# Editing a minibinder against a DsrE family protein

The surface this binder covers is a patch of helices, strands and loops on a DsrE family protein from Bacteroidota. It offers a mixture of aliphatic, aromatic and charged side chains, which the 68-residue minibinder meets with its first and third helices, a loop and its C-terminal tail.

Target sequence: MKKYIFSACLLFLAPIFVSAQETDYKVVFDLTSHDTSDYKAVIRWVNEIKKANPAAQVEVVLYGASLDMITKGKASTEGAVMKILGDKSAAFKVCAVAMQNHNIDKSQLIPGVEIVPDGIYEIVTKQHQGWAYIKAVR

Starting binder: DEEEEEYRRIYLIYQLYESLVLENAARNGGKPISPEDDAEVKRKAKIMTPEEFLKYIRDLLQKNGYDI

Folding the sequences together gives this model.
């Protein structure tokens, strides 16, 4: 009968440690700029957040003039974006309205970039769900 | 509470609208939204659903030449 006593003693300690460390850090970046210095800043912030908190959920929403960041062959930051996508360190989500306005089709996107119907709506939805909001400015 | 949830979504859309207007002025030298149009945005915020208000804001910004 001793094996049941040992199992009961282990169950009550685990939940406290898991829930205290990593469940609250969710960040959405708002990016509209055509400026590669803003792309580099976002990449740096994603990397620093994930370094400090590996369980952090990070999303970057791209609309307006920022589509070069996630379009193949367009920005010097492409390799860094591909690494973030490959590591699953953040999601990159592009606004379909912005794609239409800039004549970008799905085949031109860096593999792993997600398309959302409306970037403004995506940002508002994330904020409503309790994500921290960062406007990506230089 | 569904009414409070809807109000918060409207507020967030309005905040994003203001951010886009400020960014356009700072980055692109763009003209501000007219006082008349801004007053209408505030009026629409009181009577529209979040989905209607987002469409209204998007249409207004595009009419004023914003790249969004």
């Amino acid at each position: 009968m001793k094996k049941y006593i040992f199992s009961a003693c282990l169950l009550f300690l685990a939940p406290i440690f898991v829930s205290a460390q990593e469940t609250d850090y969710k960040v959405v970046f708002d990016l509209t700029s055509h400026d590669t210095s803003d792309y580099k800043a976002v990449i740096r912030w994603v990397n620093e957040i994930k370094k400090a908190n590996p369980a952090a959920q990070v999303e970057v929403v791209l609309y307006g003039a920022s589509l070069d960041m996630i379009t193949k062959g367009k920005a010097s930051t492409e390799g860094a974006v591909m690494k973030i996508l490959g590591d699953k360190s953040a999601a990159f989500k592009v606004c379909a309205v912005a794609m239409q306005n800039h004549n970008i089709d799905k085949s031109q996107l860096i593999p792993g970039v997600e398309i959302v119907p409306d970037g403004i709506y995506e940002i508002v939805t994330k904020q409503h769900q309790g994500w921290a909001y960062i406007k990506a400015v230089r | 509470d569904e009414e409070e949830e809807e109000y918060r979504r409207i507020y967030l859309i309005y905040q994003l609208y203001e951010s886009l207007v400020l960014e356009n002025a700072a980055r692109n030298g763009g003209k501000p939204i007219s006082p008349e149009d801004d007053a209408e945005v505030k009026r629409k915020a009181k009577i529209m659903t979040p989905e209607e208000f987002l469409k209204y804001i998007r249409d207004l910004l595009q009419k004023n030449g914003y790249d969004i």

All structures and binding effects here are computed, not measured. Each mutant is built from and compared with the parent, the best design so far. Edited positions always belong to the binder.

## E5Y and D67N

Glu5, in helix 1, packs against and hydrogen-bonds to target His128. Asp67, in the tail, rests on target Gly64 and Ala65 and hydrogen-bonds to His102. What happens when they become tyrosine and asparagine?

Predicted binding is far weaker, and the model cannot place the mutant reliably. Removing an acid near a histidine at each end of the interface may loosen both ends, but either edit could be responsible.

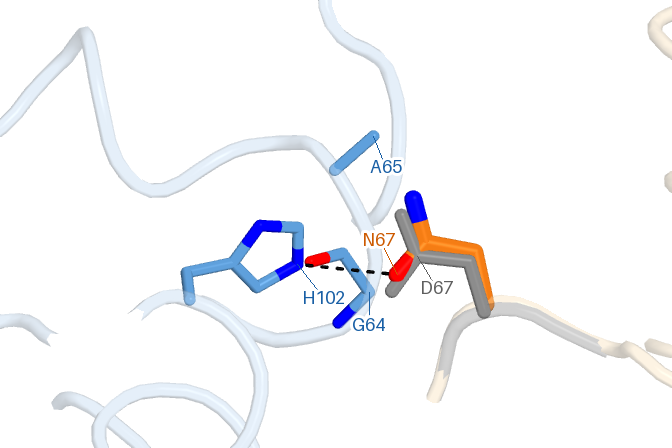
D67N beside target Gly64, Ala65 and His102, with the old side chain gray, the new one orange and the target's residues blue. Throughout, dashed lines are the polar contacts of just the one model drawn; some don't hold up in repeat predictions, and the text doesn't count them.

## E23I and R27Y

Glu23, in helix 1, hydrogen-bonds to target Thr32 and forms a salt bridge with Lys135. Arg27, in the following loop, bonds to target Ser33 and pairs with Asp38. How do isoleucine and tyrosine fare here?

The mutant is much less likely to bind, by the model. Ile23 lies against target Lys135 and Tyr27 against Arg138, while binder Ile68 picks up target Tyr63. This packing probably cannot repay the lost hydrogen bonds and salt bridges.

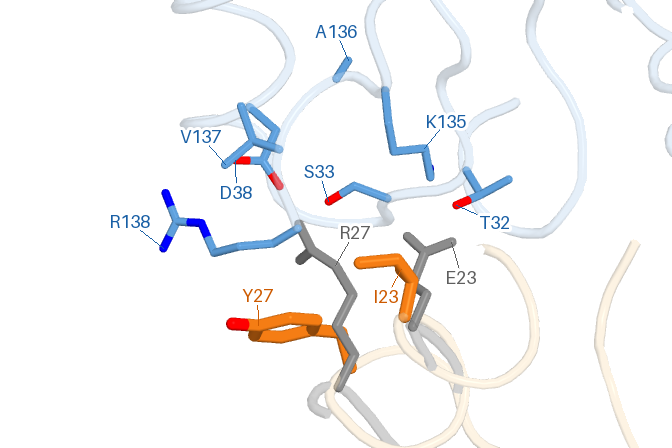
E23I and R27Y with target Thr32, Ser33, Asp38, Lys135 and Arg138.

## L54N

Leu54, in helix 3, packs against target Ile120 and Tyr121. What does a polar side chain of similar size do?

Predicted binding is stronger, and this mutant becomes the parent. Asn54 gives up Ile120, keeps Tyr121 and hydrogen-bonds to target Asp118; binder Glu51 also settles against Tyr121. The site appears to suit a small amide that can both lie against a ring and donate to the neighbouring acid.

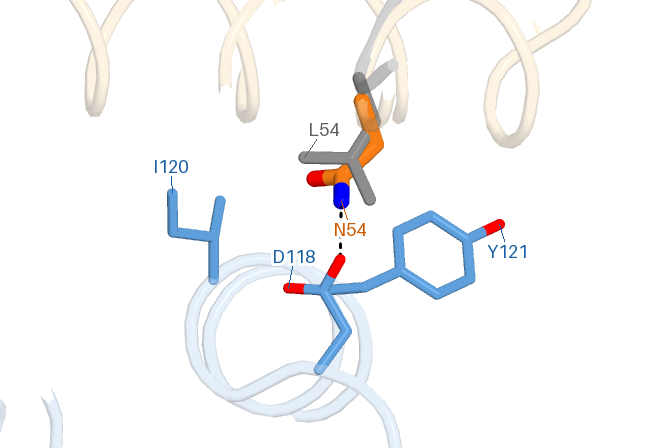
L54N with target Asp118, Ile120 and Tyr121.

## R9H and I13F

In helix 1, Arg9 leans on target His128 and Ile13 on target Val124. What follows when both become rings?

The mutant is less likely to bind, by the model. His9 keeps His128, and Phe13 spreads over target Ile120, Tyr121 and Val124. Binder Leu12 loses Val124 as Leu16 gains it, and Glu5 makes a backbone hydrogen bond with His128. The rings may shift the helix into a poorer fit despite the added contacts.

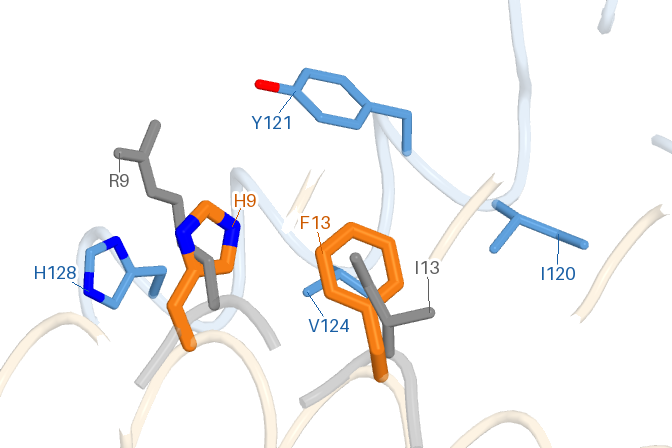
R9H and I13F with target Ile120, Tyr121, Val124 and His128.

## L16F

Leu16, in helix 1, sits against target Ile120, Ile123 and Tyr133. How does the site respond to phenylalanine?

Predicted binding becomes much weaker. Phe16 keeps those partners and reaches target Tyr63, and binder Ile68 gains Tyr63 and Ile120. However, binder Leu20 loses Tyr63 and Glu23 loses its bond to target Thr32. The bulky ring probably displaces its neighbours along the helix.

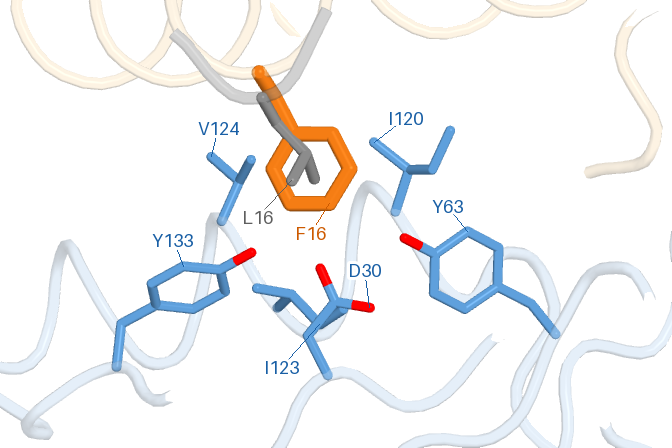
L16F among target Tyr63, Ile120, Ile123 and Tyr133.

## R8A and I68T

Arg8, in helix 1, packs against target His128, while the terminal Ile68 makes a backbone hydrogen bond with target Gly64. What do smaller side chains change?

The result is weaker predicted binding. Ala8 only grazes His128, Thr68 keeps the backbone bond, and binder Arg9 gains a bond to target Tyr121. Thinner cover over His128 is a plausible cause, though the tail edit may contribute.

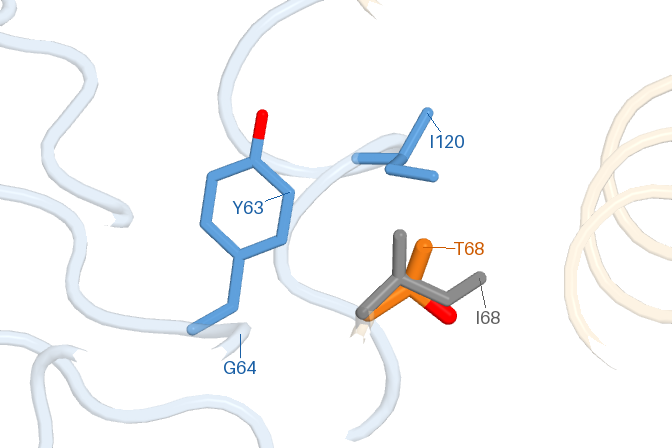
I68T near target Tyr63, Gly64 and Ile120.

## L16K and P50A

Leu16 packs against target Ile120, Ile123 and Tyr133, and Pro50, in helix 3, just brushes target Tyr121. What comes of lysine and alanine in their places?

Predicted binding is essentially unchanged, and the parent stays. Lys16 keeps Ile120, forms a salt bridge with target Asp30 and hydrogen-bonds to Tyr133, while Ala50 remains marginal. Binder Arg9 gains a bond to target His128, but Leu20 loses Tyr63 and Glu51 loses a bond to Tyr121. Gains and losses may cancel. Still, this apparently hydrophobic site has polar partners within reach.

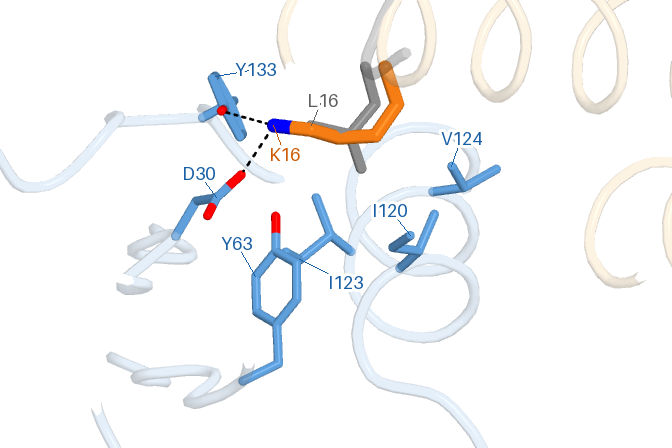
L16K with target Asp30, Ile120 and Tyr133.

## E23K and D67S

Glu23 engages target Thr32 and Lys135, and Asp67 engages target Gly64, Ala65 and His102. What if they become lysine and serine?

By the model, binding is far less likely, and no dependable arrangement emerges. Lys23 would face the like charge of Lys135, and Ser67 may be too short to reach His102. Their effects cannot be separated.

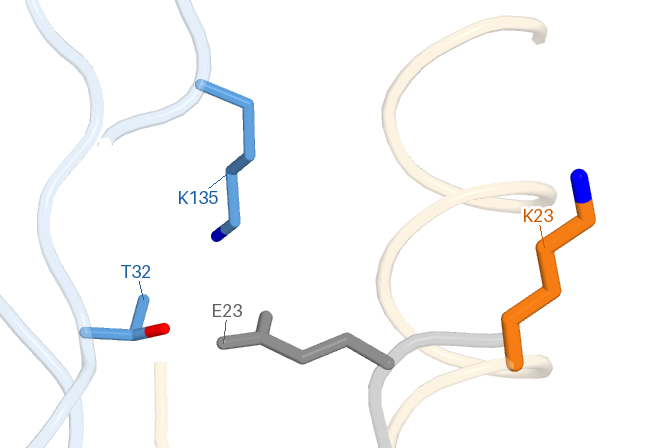
E23K laid onto the parent's pose, beside target Thr32 and Lys135.

## L16I

Leu16 contacts target Ile120, Ile123 and Tyr133. Does exchanging it for its isomer matter?

Predicted binding is far weaker, with no trustworthy placement of the binder. Isoleucine branches next to the backbone, which may crowd the target or strain the helix. With the phenylalanine and lysine results, this suggests that shape matters more here than hydrophobicity.

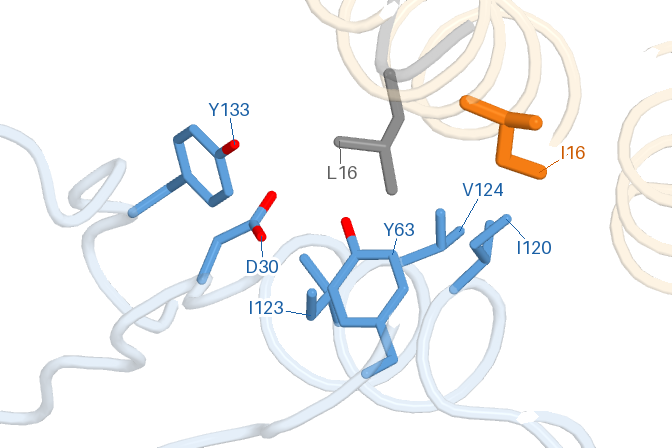
L16I laid onto the parent's pose, near target Ile120, Ile123 and Tyr133.

## E5T and N54Y

Glu5 rests on target His128, and Asn54 bonds to target Asp118 while lying against Tyr121. How do threonine and tyrosine compare?

This mutant is much less likely to bind, by the model. Thr5 still touches His128. Tyr54 packs against Asp118 and Tyr121 without the hydrogen bond, binder Glu51 loses Tyr121, and binder Arg27 ends up near the like-charged target Arg138. An oversized residue at 54 could explain this, although E5T is not tested alone.

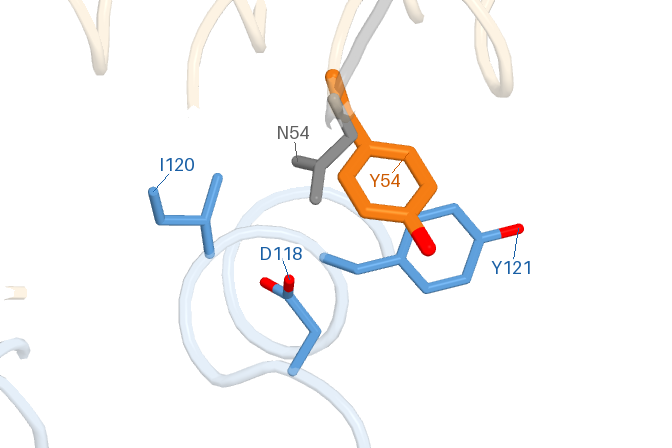
N54Y with target Asp118, Ile120 and Tyr121.

## R9S

Arg9 lies against target His128. What happens when it is shortened to serine?

Predicted binding weakens. Ser9 makes only glancing contact with target Val124 and His128, so the position probably needs enough side chain to reach the histidine ring.

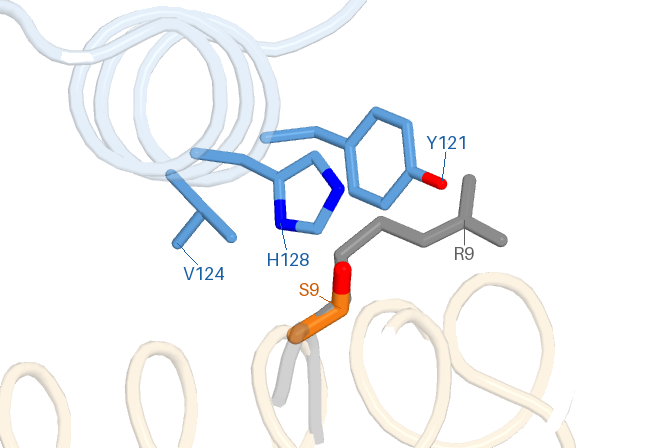
R9S near target Tyr121, Val124 and His128.

## N54G and Q62M

Asn54 engages target Asp118 and Tyr121, while Gln62, also in helix 3, skims target Asn101. What do glycine and methionine do here?

The model makes this mutant less likely to bind. Gly54 has no lasting target contact, Met62 only brushes target Val97 and Asn101, and binder Arg9 gains a bond to Tyr121. Losing the asparagine's contacts seems the likelier cause, and glycine may also destabilize the helix.

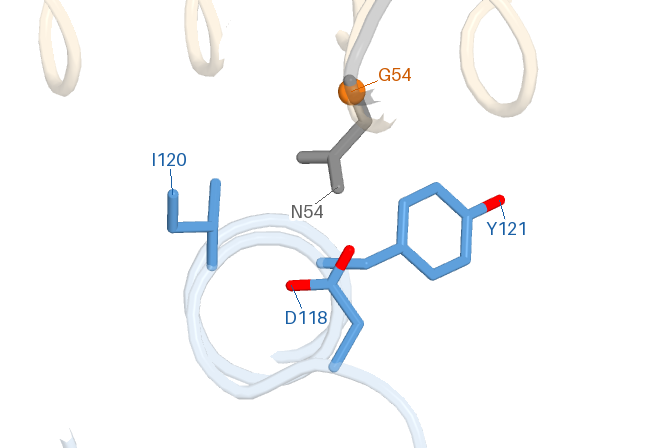
N54G with target Asp118, Ile120 and Tyr121.

## R9F and R58D

Arg9 packs against target His128. Arg58, in helix 3, lies on target Val97 and forms a salt bridge with Asp118. What is the effect of phenylalanine at 9 and aspartate at 58?

Predicted binding is much weaker, and the model finds no convincing complex. Asp58 would turn attraction to Asp118 into repulsion, a likely cause, though Phe9 may also fit poorly.

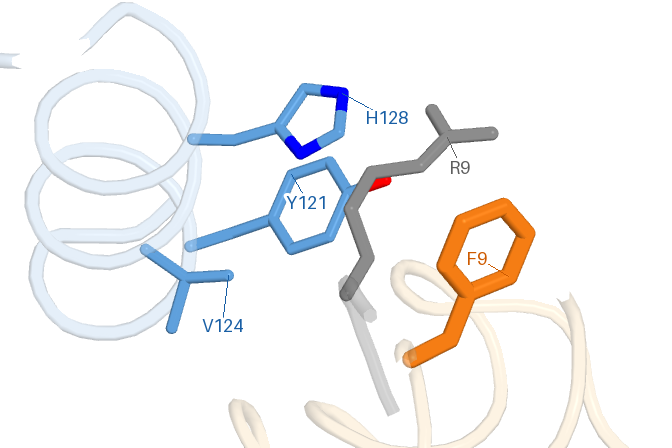
R9F laid onto the parent's pose, near target Tyr121, Val124 and His128.

## R9L and L16Q

Arg9 rests on target His128, and Leu16 on target Ile120, Ile123 and Tyr133. How does the binder fare with leucine at 9 and glutamine at 16?

It is more likely to bind, by the model, and becomes the parent, carrying these edits along with L54N. Leu9 keeps the His128 contact. Gln16 packs against Ile120 and Tyr133 and hydrogen-bonds to target Asp30 and Tyr133. Like lysine, glutamine is slender and polar at the tip, which seems to suit this site. Neither edit is tested alone, so the gain belongs to the pair.

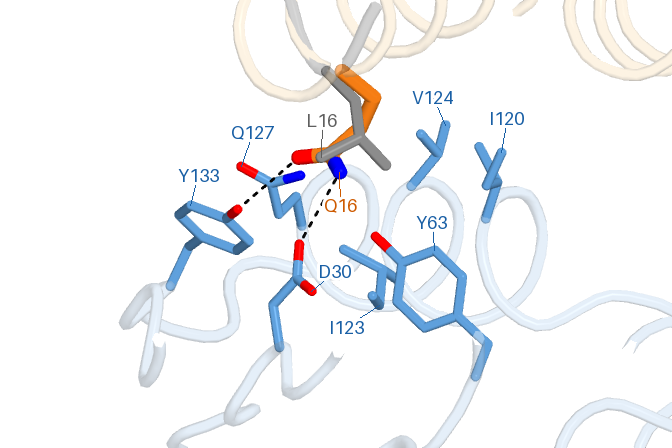
L16Q with target Asp30, Ile120 and Tyr133.

## N24Q

Asn24, in helix 1, has no persistent contact with the target. What does lengthening it by one carbon do?

Predicted binding stays about level, and the edit is not kept. Gln24 also makes no lasting contact, which probably explains the indifference.

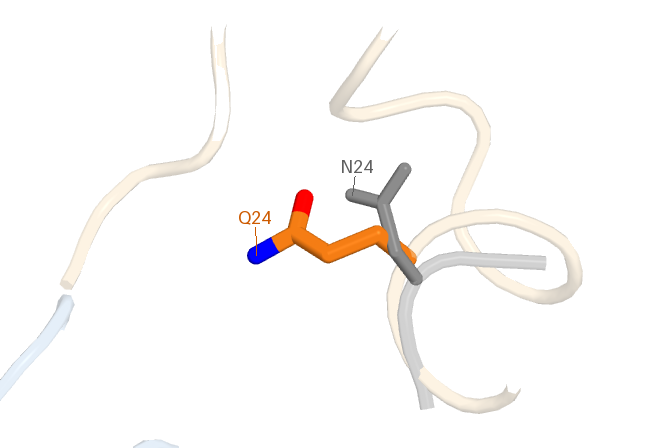
N24Q, with no target residue close enough to be drawn.

## N24Q and Q62E

Asn24 stands clear of the target, and Gln62 grazes target Val97 and Asn101. What happens when N24Q is combined with an acid at 62?

The mutant is about as likely to bind as the parent, by the model, so the parent stays. Gln24 remains free, Glu62 hydrogen-bonds to Asn101, and binder Glu23 adds packing against target Lys135. A bond at the edge of the interface may do little more than replace one to water.

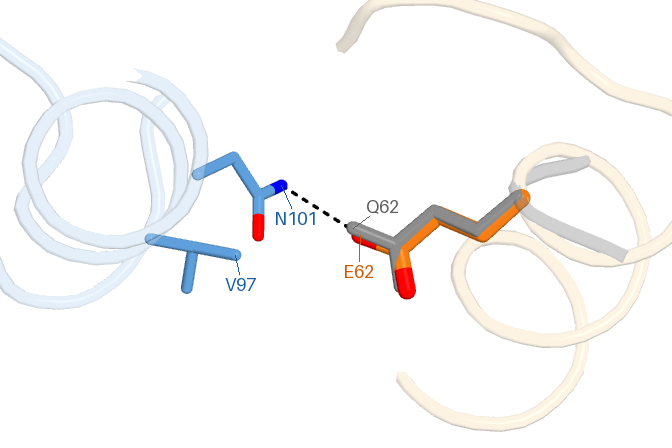
Q62E beside target Val97 and Asn101.

## L20G and D67L

Leu20, in helix 1, packs against target Tyr63 and Ile120. Asp67 lies on target Gly64 and Ala65 and bonds to His102. How do glycine and leucine serve in these spots?

Predicted binding is far weaker. Gly20 loses its hold on the target, and Leu67 keeps the packing but not the His102 bond. Binder Arg58 gains packing on target Asp118, but Gln16 loses its Asp30 bond and Tyr133 packing, and Ile68 its backbone bond to Gly64. Both the helix and the tail appear to loosen.

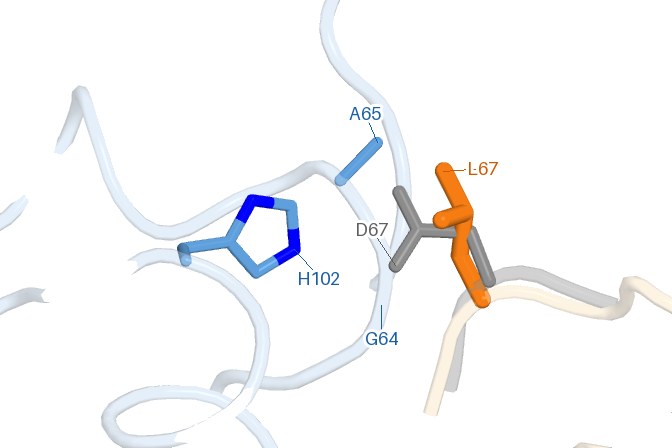
D67L with target Gly64, Ala65 and His102.

## E23L

Glu23 bonds to target Thr32 and pairs with Lys135. What does leucine do in its place?

The mutant has weaker predicted binding. Leu23 only skims target Thr32, Lys135 and Val137, and binder Gln16 trades its contacts with target Tyr133 for a bond to Tyr63. This single edit supports the inference that the acid matters, as the paired isoleucine and lysine mutants suggest.

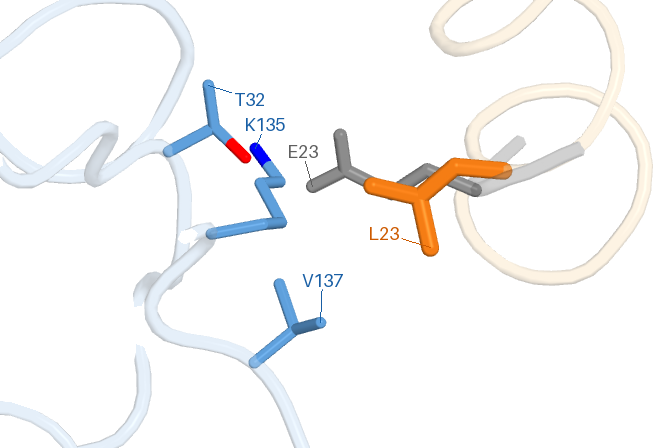
E23L near target Thr32, Lys135 and Val137.

## What this target wants from a binder

The best design carries R9L, L16Q and L54N. Its predicted binding is far stronger than the starting binder's, and its interface is modelled with confidence.

Final binder: DEEEEEYRLIYLIYQQYESLVLENAARNGGKPISPEDDAEVKRKAKIMTPEEFNKYIRDLLQKNGYDI

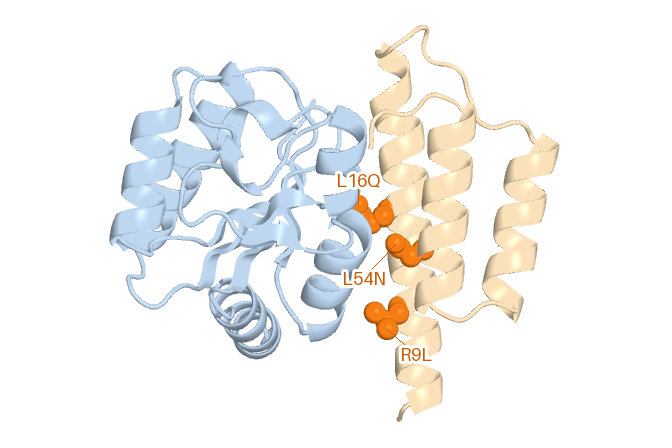
The whole final complex, with the target pale blue, the binder pale orange and the side chains that differ from the start as orange spheres.

Along helix 1, the predictions favor side chains long enough to cover target His128, supplied by Glu5, Arg8, Leu9 and Leu12. Aliphatic Leu12, Ile13 and Leu20 pack across target Val124, Tyr121, Ile120 and Tyr63. Position 16 appears to suit a slender, polar-tipped residue reaching target Asp30 and Tyr133, and position 23 an acid facing target Thr32 and Lys135.

In helix 3, the predictions favor a small amide at 54 and a positive charge at 58, both addressing target Asp118, with binder Glu51 against target Tyr121. In the tail, they favor keeping Asp67 near target His102 and the backbone bond from Ile68 to target Gly64. The evidence for 58 and the tail comes only from paired edits.

The predictions argue against a ring or beta branching at 16, serine at 9 and losing the acid at 23. Less certainly, they disfavor rings at 13 and 54, glycine at 20 and 54, and an acid at 58. Positions 24 and 62 offer little with the residues tried. Across this surface, the model favors matching shape and charge over simply adding hydrophobic contact.